# Editing a minibinder against an archaeal transcription factor E

The target, transcription factor E from a Thermoproteota archaeon: MTIMKEQDLLLVALTIALGDPEIAEALLKAFSKGEVETTELIELLDMSPADVRRILYRLHDLNLAFQIVRKGEEGERLVFWVLNEKIAPSFVEKRLERTKKVLEEEIKVEEGGEYYVCAADPSHIKISFEEAAFGPESGFLCPVCGASLIPVDREKAVEKIKEAIRLIDVLLKEMKHD

The starting design, a 68-residue helical minibinder: DDDYELLIAAFIAYVVDVILSGGFSPEEKRAYLRDALSVIIDARDGRSIREALREVARAIRRLKRRRR

Co-folded model of the target and the binder:
């Protein structure tokens, strides 16, 4: 049994929020001593000011970071940022549970019938055999690009969704501190 | 490796959040999710999992920008 440290949960939360574990790790390093002024963050992260601000406001919208405004030595406004470590466990749990529900619903769809997808780009369309043969998309051709529709390997798709759920369940189990 | 699995689970949650917020049709959401999960799950044994996760994230962001 692995007991998750507070920093591990914050790393997971930042990764969920930003989709980039390297940026999440850099943020943890930058905030290691507490609050950080915006200009210092830009230097520490070695990123454009626009990208840093976009990240910080994304985290703020998710309640994973908040601002503190202070006066500098010359009376100027300085904006400091703090990571909200306190909410990281509940943020992670809620997002993983929501993700798990989405994946469970997708299993029901995959088990509900035989489906066809665009051979060139499966994101173009996914329809039943009946729709491909007899519906508006008849003729087994993709309405987006004209490529052929091919059958989905339903068992393999379900297997991958189940593995994703297993990985989520491992993380949820470790969060219980058993 | 427990850290590896934690990052994969976190990234799956990220991908789902992006797909859900993208304004895609139900059919598009299902197709994008299936493709992303296939890449993520197949890449977990790969030599550069973080590179693969970045590739998936970039692809999803591209699809979002294409949407009007």
């Amino acid at each position: 049994m692995t007991i998750m440290k507070e920093q591990d949960l914050l790393l997971v939360a930042l990764t969920i929020a930003l989709g980039d574990p390297e940026i999440a790790e850099a943020l943890l390093k930058a905030f290691s001593k507490g609050e950080v002024e915006t200009t210092e963050l830009i230097e520490l992260l070695d990123m454009s000011p626009a990208d840093v601000r976009r990240i910080l406001y994304r985290l703020h919208d998710l309640n994973l970071a908040f601002q503190i405004v202070r006066k500098g030595e010359e009376g100027e406004r300085l904006v400091f940022w703090v990571l909200n470590e306190k909410i990281a466990p509940s943020f992670v749990e809620k997002r993983l549970e929501r993700t798990k529900k989405v994946l469970e619903e997708e299993i029901k769809v995959e088990e509900g019938g035989e489906y066809y997808v665009c051979a060139a780009d499966p994101s173009h369309i996914k329809i039943s055999f009946e729709e491909a043969a007899f519906g508006p998309e008849s003729g087994f051709l993709c309405p987006v690009c004209g490529a052929s529709l091919i059958p989905v390997d339903r068992e393999k798709a379900v297997e991958k969704i189940k593995e994703a759920i297993r990985l989520i369940d491992v993380l949820l189990k470790e969060m219980k501190h058993d | 490796d427990d850290d590896y699995e934690l990052l994969i689970a976190a990234f799956i949650a990220y991908v789902v959040d992006v797909i859900l917020s993208g304004g895609f049709s139900p059919e598009e959401k299902r197709a994008y999710l299936r493709d992303a999960l296939s890449v993520i799950i197949d890449a977990r044994d790969g030599r550069s999992i973080r590179e693969a996760l970045r590739e998936v994230a970039r692809a999803i962001r591209r699809l979002k920008r294409r949407r009007r």

The site spans three largely helical stretches of the target, around Ile16, Thr99 and Leu167, with strands and loops near Pro122 to one side. All structures and binding changes here come from computer prediction, not from experiment. Each variant is built on and compared with the parent, the best design so far, and every edit is to the binder.

## 1. Positions 6 and 35

Problem: What follows from leucine 6 to arginine and aspartate 35 to glutamine?

Solution: Predicted binding is stronger, and this variant becomes the parent. Arg6, in the first helix, keeps leucine's packing against target Met4 and Leu171 and adds salt bridges to Asp8 and Glu174. Gln35, in the second helix, lets go of target Pro122. Arginine's long stem and charged tip plausibly suit a greasy patch bordered by acids, though neither edit is tested alone.

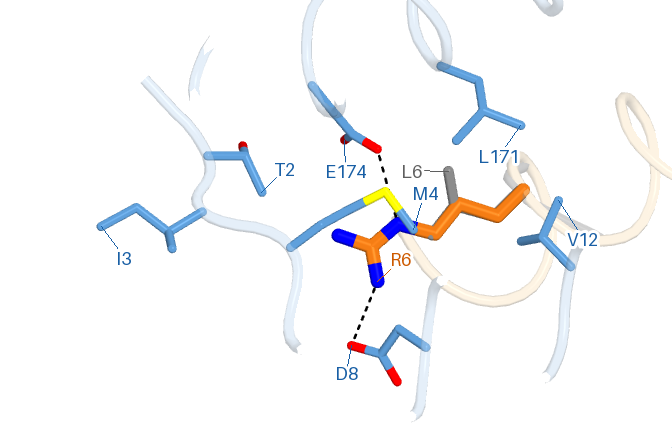
Leucine 6 to arginine near target Met4, Asp8, Leu171 and Glu174, with the old side chain gray, the new one orange and the target blue. The close-ups each come from a single predicted structure, whose polar contacts are dashed; only those that persist from model to model count as bonds in the text.

## 2. Positions 20 and 34

Problem: How does the parent respond to leucine 20 to phenylalanine and arginine 34 to lysine?

Solution: Predicted binding is essentially unchanged, so the parent stays. Phe20 rests against target Val102, which leucine only grazed. Lys34 preserves the salt bridge to target Glu110 but loses contact with Ala157. Small gains and losses may cancel.

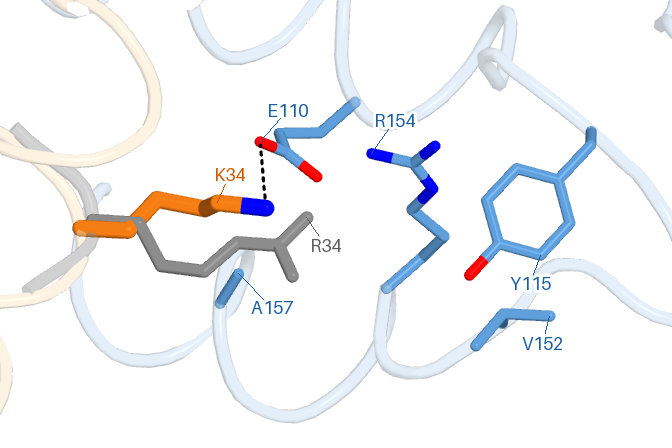
Arginine 34 to lysine beside target Glu110 and Ala157.

## 3. Positions 13, 17 and 37

Problem: What comes of combining alanine 13 to valine, aspartate 17 to glutamine and leucine 37 to methionine?

Solution: The combination is computed to be highly unfavorable, and the variant cannot be placed reliably on the target. In the parent, Ala13 sits against target Ile16 and Thr99, Asp17 pairs with Arg95 and Arg98, and Leu37 meets Ile161. Crowding or the lost charge could be responsible.

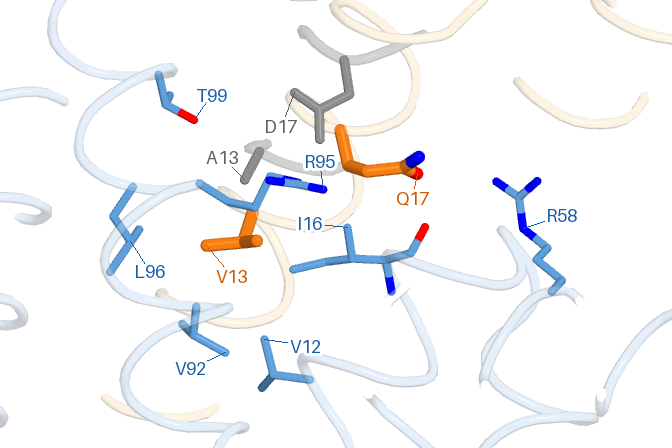
Alanine 13 to valine and aspartate 17 to glutamine, with target Ile16, Arg95 and Thr99.

## 4. Position 13

Problem: What does alanine 13 to leucine do alone?

Solution: Predicted binding is far weaker, with no dependable placement of the binder. The space by target Ile16 and Thr99 apparently fits little more than a methyl group, which could also explain the valine variant.

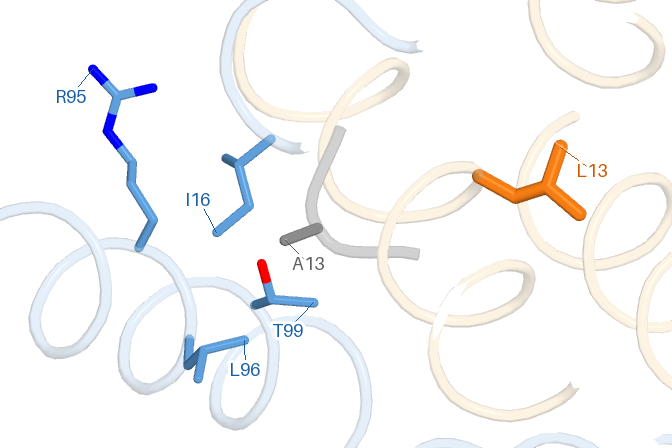
Alanine 13 to leucine, overlaid on the parent's pose near target Ile16 and Thr99.

## 5. Positions 42 and 50

Problem: What is the effect of aspartate 42 to tyrosine with arginine 50 to lysine?

Solution: The pair is computed to be strongly unfavorable. Tyr42, in a loop, forfeits the salt bridge to target Lys160 and finds no lasting replacement. Lys50, in the third helix, switches from target Glu25 to Glu22. Binder Ala10 and Ala13 also lose some packing. The missing acid is a plausible cause, but is not isolated.

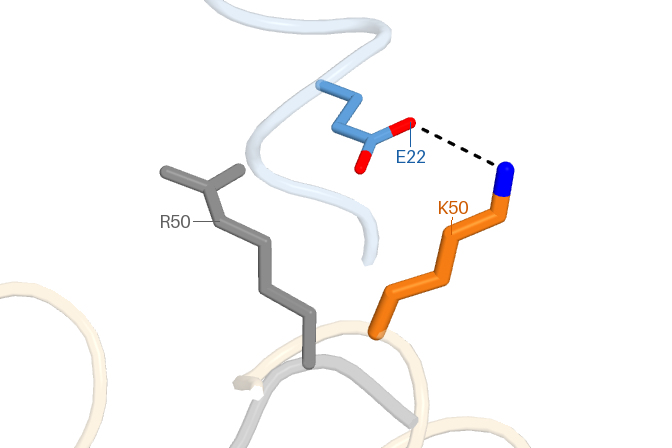
Arginine 50 to lysine near target Glu22, with the parent overlaid on the variant's pose.

## 6. Positions 30 and 57

Problem: How do arginine 30 to histidine and alanine 57 to histidine fare?

Solution: Together they are computed to be favorable, and both carry forward. Arg30 lay against target Glu106 and Val109; His30 hydrogen-bonds to Glu106 and packs against Val109 and Glu110. Ala57 brushed target Gly19, while His57 has no consistent partner in this model. The compact polar ring at 30 may suit this acidic helix face, although the two edits share the result.

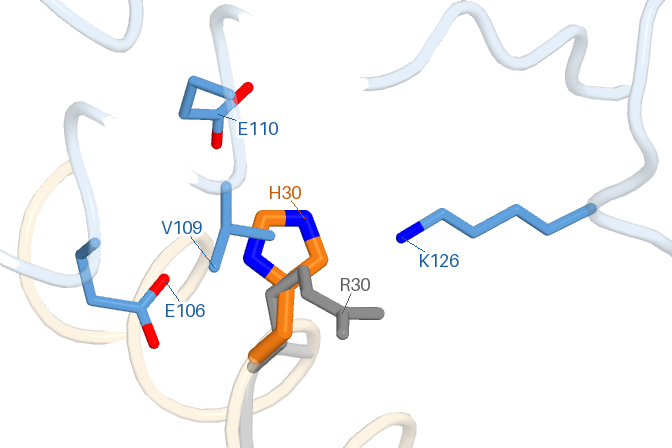
Arginine 30 to histidine beside target Glu106, Val109 and Glu110.

## 7. Position 14

Problem: What happens with tyrosine 14 to phenylalanine?

Solution: Predicted binding is weaker. Either ring lies against target Ile16, Leu18 and Gly19. The hydroxyl seems to matter, but the contacts do not show why.

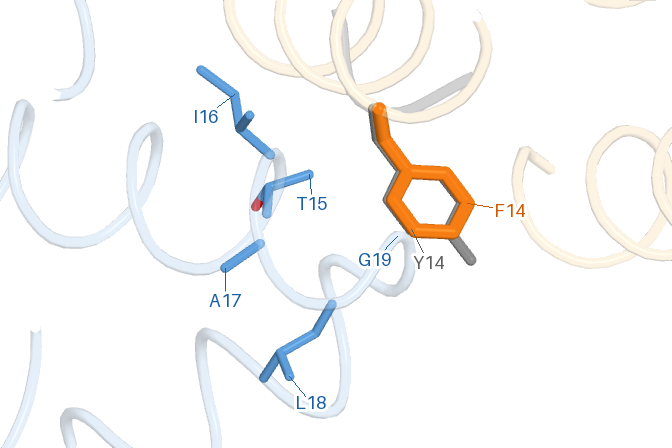
Tyrosine 14 to phenylalanine next to target Ile16, Leu18 and Gly19.

## 8. Positions 14 and 66

Problem: What if tyrosine 14 to phenylalanine comes with arginine 66 to alanine?

Solution: Predicted binding is much weaker than the parent's. Phe14 keeps the same neighbors, and position 66 merely trades a glancing contact with target Ser123 for one with Val144. The larger drop than with Phe14 alone suggests a role for Arg66 that these contacts leave unexplained.

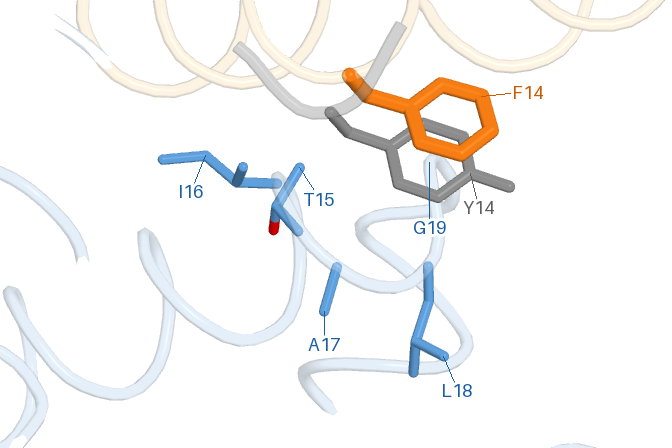
Tyrosine 14 to phenylalanine alongside target Thr15 through Gly19.

## 9. Positions 10, 14 and 33

Problem: Where do alanine 10 to phenylalanine, tyrosine 14 to phenylalanine and leucine 33 to isoleucine lead?

Solution: They are computed to be very unfavorable, leaving the binder's position uncertain. The parent's Ala10 nestles against target Val12 and Thr15, and its Leu33 touches Glu106. A ring at 10 may strain the fit, compounding the cost of Phe14.

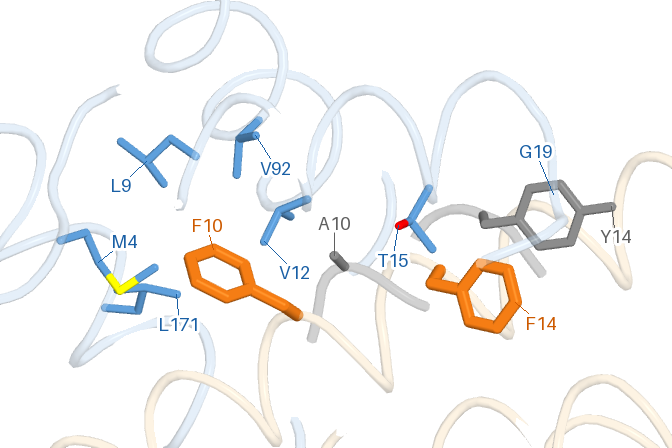
Alanine 10 to phenylalanine and tyrosine 14 to phenylalanine, with target Val12, Thr15 and Gly19.

## 10. Positions 14 and 16

Problem: What results from tyrosine 14 to phenylalanine plus valine 16 to isoleucine?

Solution: Predicted binding is far weaker, and no trustworthy arrangement emerges. Val16 ordinarily fits against target Thr99 and Val102. Since Phe14 alone costs less, isoleucine's extra carbon may crowd that spot, at least in this pairing.

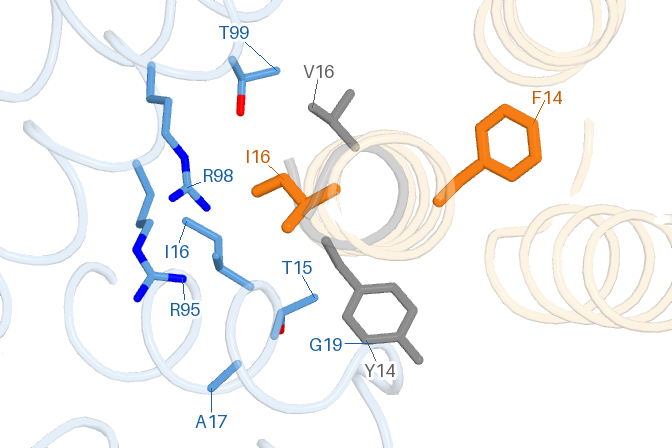
Tyrosine 14 to phenylalanine and valine 16 to isoleucine, overlaid on the parent's pose near target Ile16 and Thr99.

## 11. Position 33

Problem: How does leucine 33 to isoleucine behave by itself?

Solution: The edit is computed to be neutral and is not kept. Both isomers pack against target Glu106, so this edit is an unlikely main cause of variant 9's result.

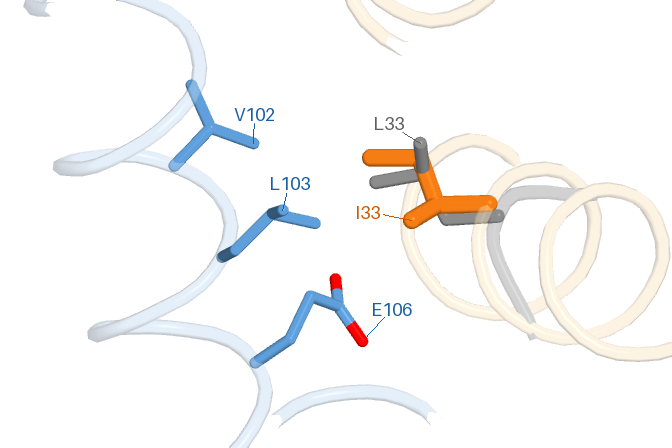
Leucine 33 to isoleucine near target Val102, Leu103 and Glu106.

## 12. Positions 9 and 50

Problem: What do alanine 9 to tyrosine and arginine 50 to asparagine bring?

Solution: Much weaker predicted binding results. Ala9 tucks against target Leu167, Ile168 and Leu171; tyrosine keeps only Leu171 and reaches Val12. Asn50 loses the salt bridge that this parent's arginine makes with target Glu22. Binder Arg6, Leu7 and Phe11 also shed contacts, perhaps because the ring displaces the first helix, but either edit could contribute.

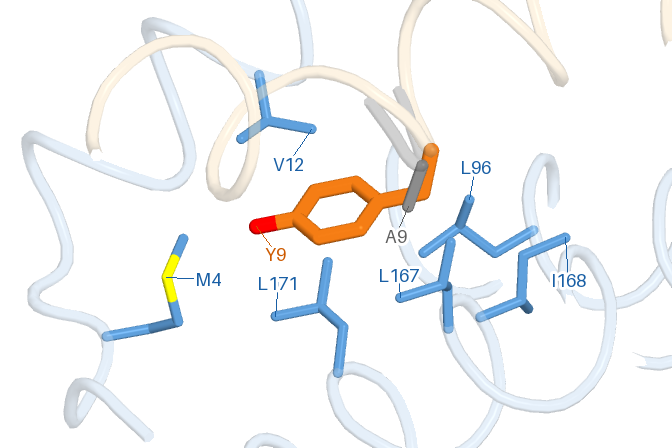
Alanine 9 to tyrosine among target Val12, Leu167, Ile168 and Leu171.

## 13. Positions 1, 34 and 49

Problem: What changes with aspartate 1 to methionine, arginine 34 to tyrosine and isoleucine 49 to leucine?

Solution: Predicted binding is stronger, making this the new parent. Where Asp1 had no stable partner, Met1 covers target Leu167, Val170, Leu171 and Glu174, with a backbone hydrogen bond to Glu174. Tyr34 gives up a salt bridge to target Glu110, escapes the like charge of Lys126, and packs against Val117, Pro122, Val152 and Ala157. Leu49 releases target Pro21. Covering two nonpolar patches probably helps, though individual shares are unknown.

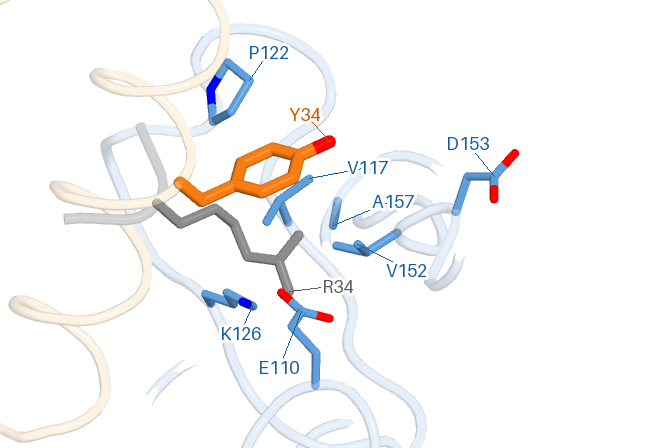
Arginine 34 to tyrosine among target Val117, Pro122, Val152 and Ala157.

## 14. Positions 10 and 34

Problem: How do alanine 10 to phenylalanine and tyrosine 34 to arginine compare with the parent?

Solution: They are computed to be unfavorable. Phe10 adds target Ile3, Ile16 and Leu171 to alanine's neighbors, but binder Met1 loses its hold on target Glu174. Arg34 regains the Glu110 salt bridge while keeping only Val152 of tyrosine's partners. Either edit may be costly; more contacts at one position need not improve the overall fit.

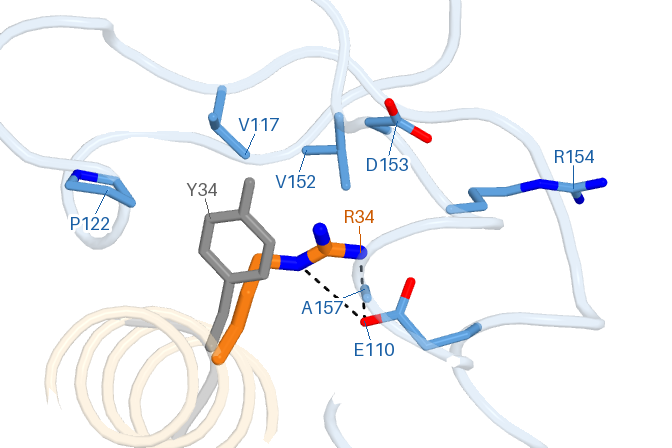
Tyrosine 34 to arginine near target Glu110, Pro122 and Val152.

## 15. Positions 27 and 34

Problem: What about glutamate 27 to aspartate with tyrosine 34 to leucine?

Solution: Predicted binding is weaker. Asp27 loses glutamate's packing against target Ile127 and the backbone hydrogen bond to Lys126. Leu34 keeps target Ala157 but swaps Val117, Pro122 and Val152 for Glu110 and Ile161. Both shorter side chains may loosen the grip on the target's strands.

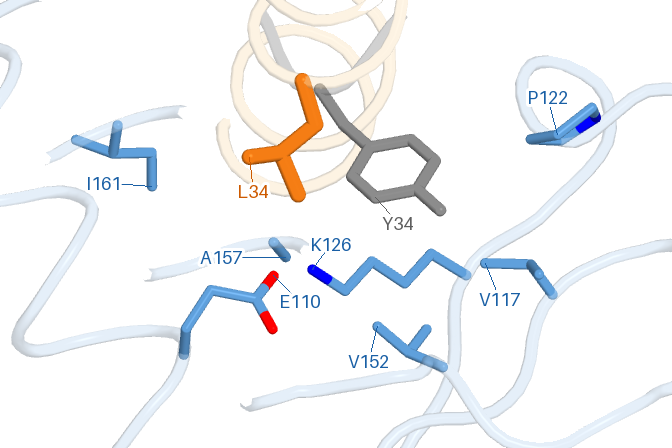
Tyrosine 34 to leucine near target Glu110, Ala157 and Ile161.

## 16. Position 32

Problem: What does tyrosine 32 to leucine do?

Solution: The edit is computed to be favorable and is kept. Tyr32 only skimmed target Ser123, and Leu32 makes no persistent target contact. The interface does not explain the gain; leucine might instead steady the binder's second helix.

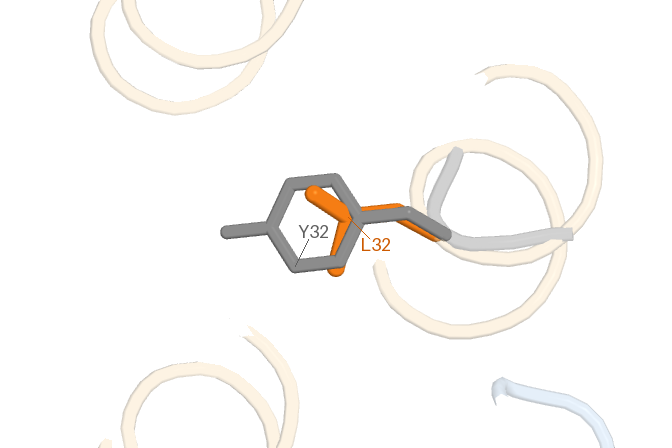
Tyrosine 32 to leucine, with no target residue close enough to draw.

## What the target wants

The best design is variant 16, which carries the edits of variants 1, 6 and 13 as well: MDDYERLIAAFIAYVVDVILSGGFSPEEKHALLYQALSVIIDARDGRSLREALREVHRAIRRLKRRRR

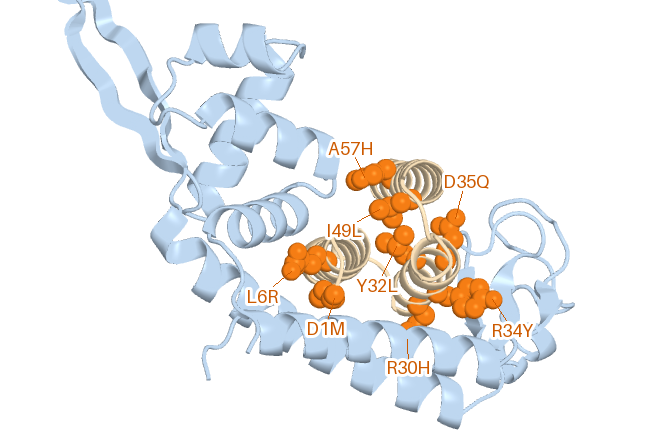
The final complex, with the target pale blue, the binder pale orange and side chains that differ from the start as orange spheres.

This design has a confidently modelled interface and much stronger predicted binding than the start.

The predictions favor a close-fitting first helix, with small side chains at Ala9, Ala10 and Ala13, valine at 16 and tyrosine at 14. Evidence from single edits supports Ala13 and Tyr14; the rest comes from combinations.

Around that core, they favor nonpolar Met1 over target Leu167 and Leu171, and aromatic Tyr34 against target Val117, Pro122 and Val152. The preferred design also matches charges, with binder Arg6 opposite Glu174, Asp17 opposite Arg95 and Arg98, Asp42 opposite Lys160, and Arg50 opposite Glu22. Its His30 hydrogen-bonds to target Glu106, and its Glu27 lies along the strand at target Lys126.

The predictions argue against enlarging the small core residues or removing Tyr14's hydroxyl, and suggest caution in removing paired charges. Even residues that scarcely reach the target, such as Leu32 and Arg66, appear to matter.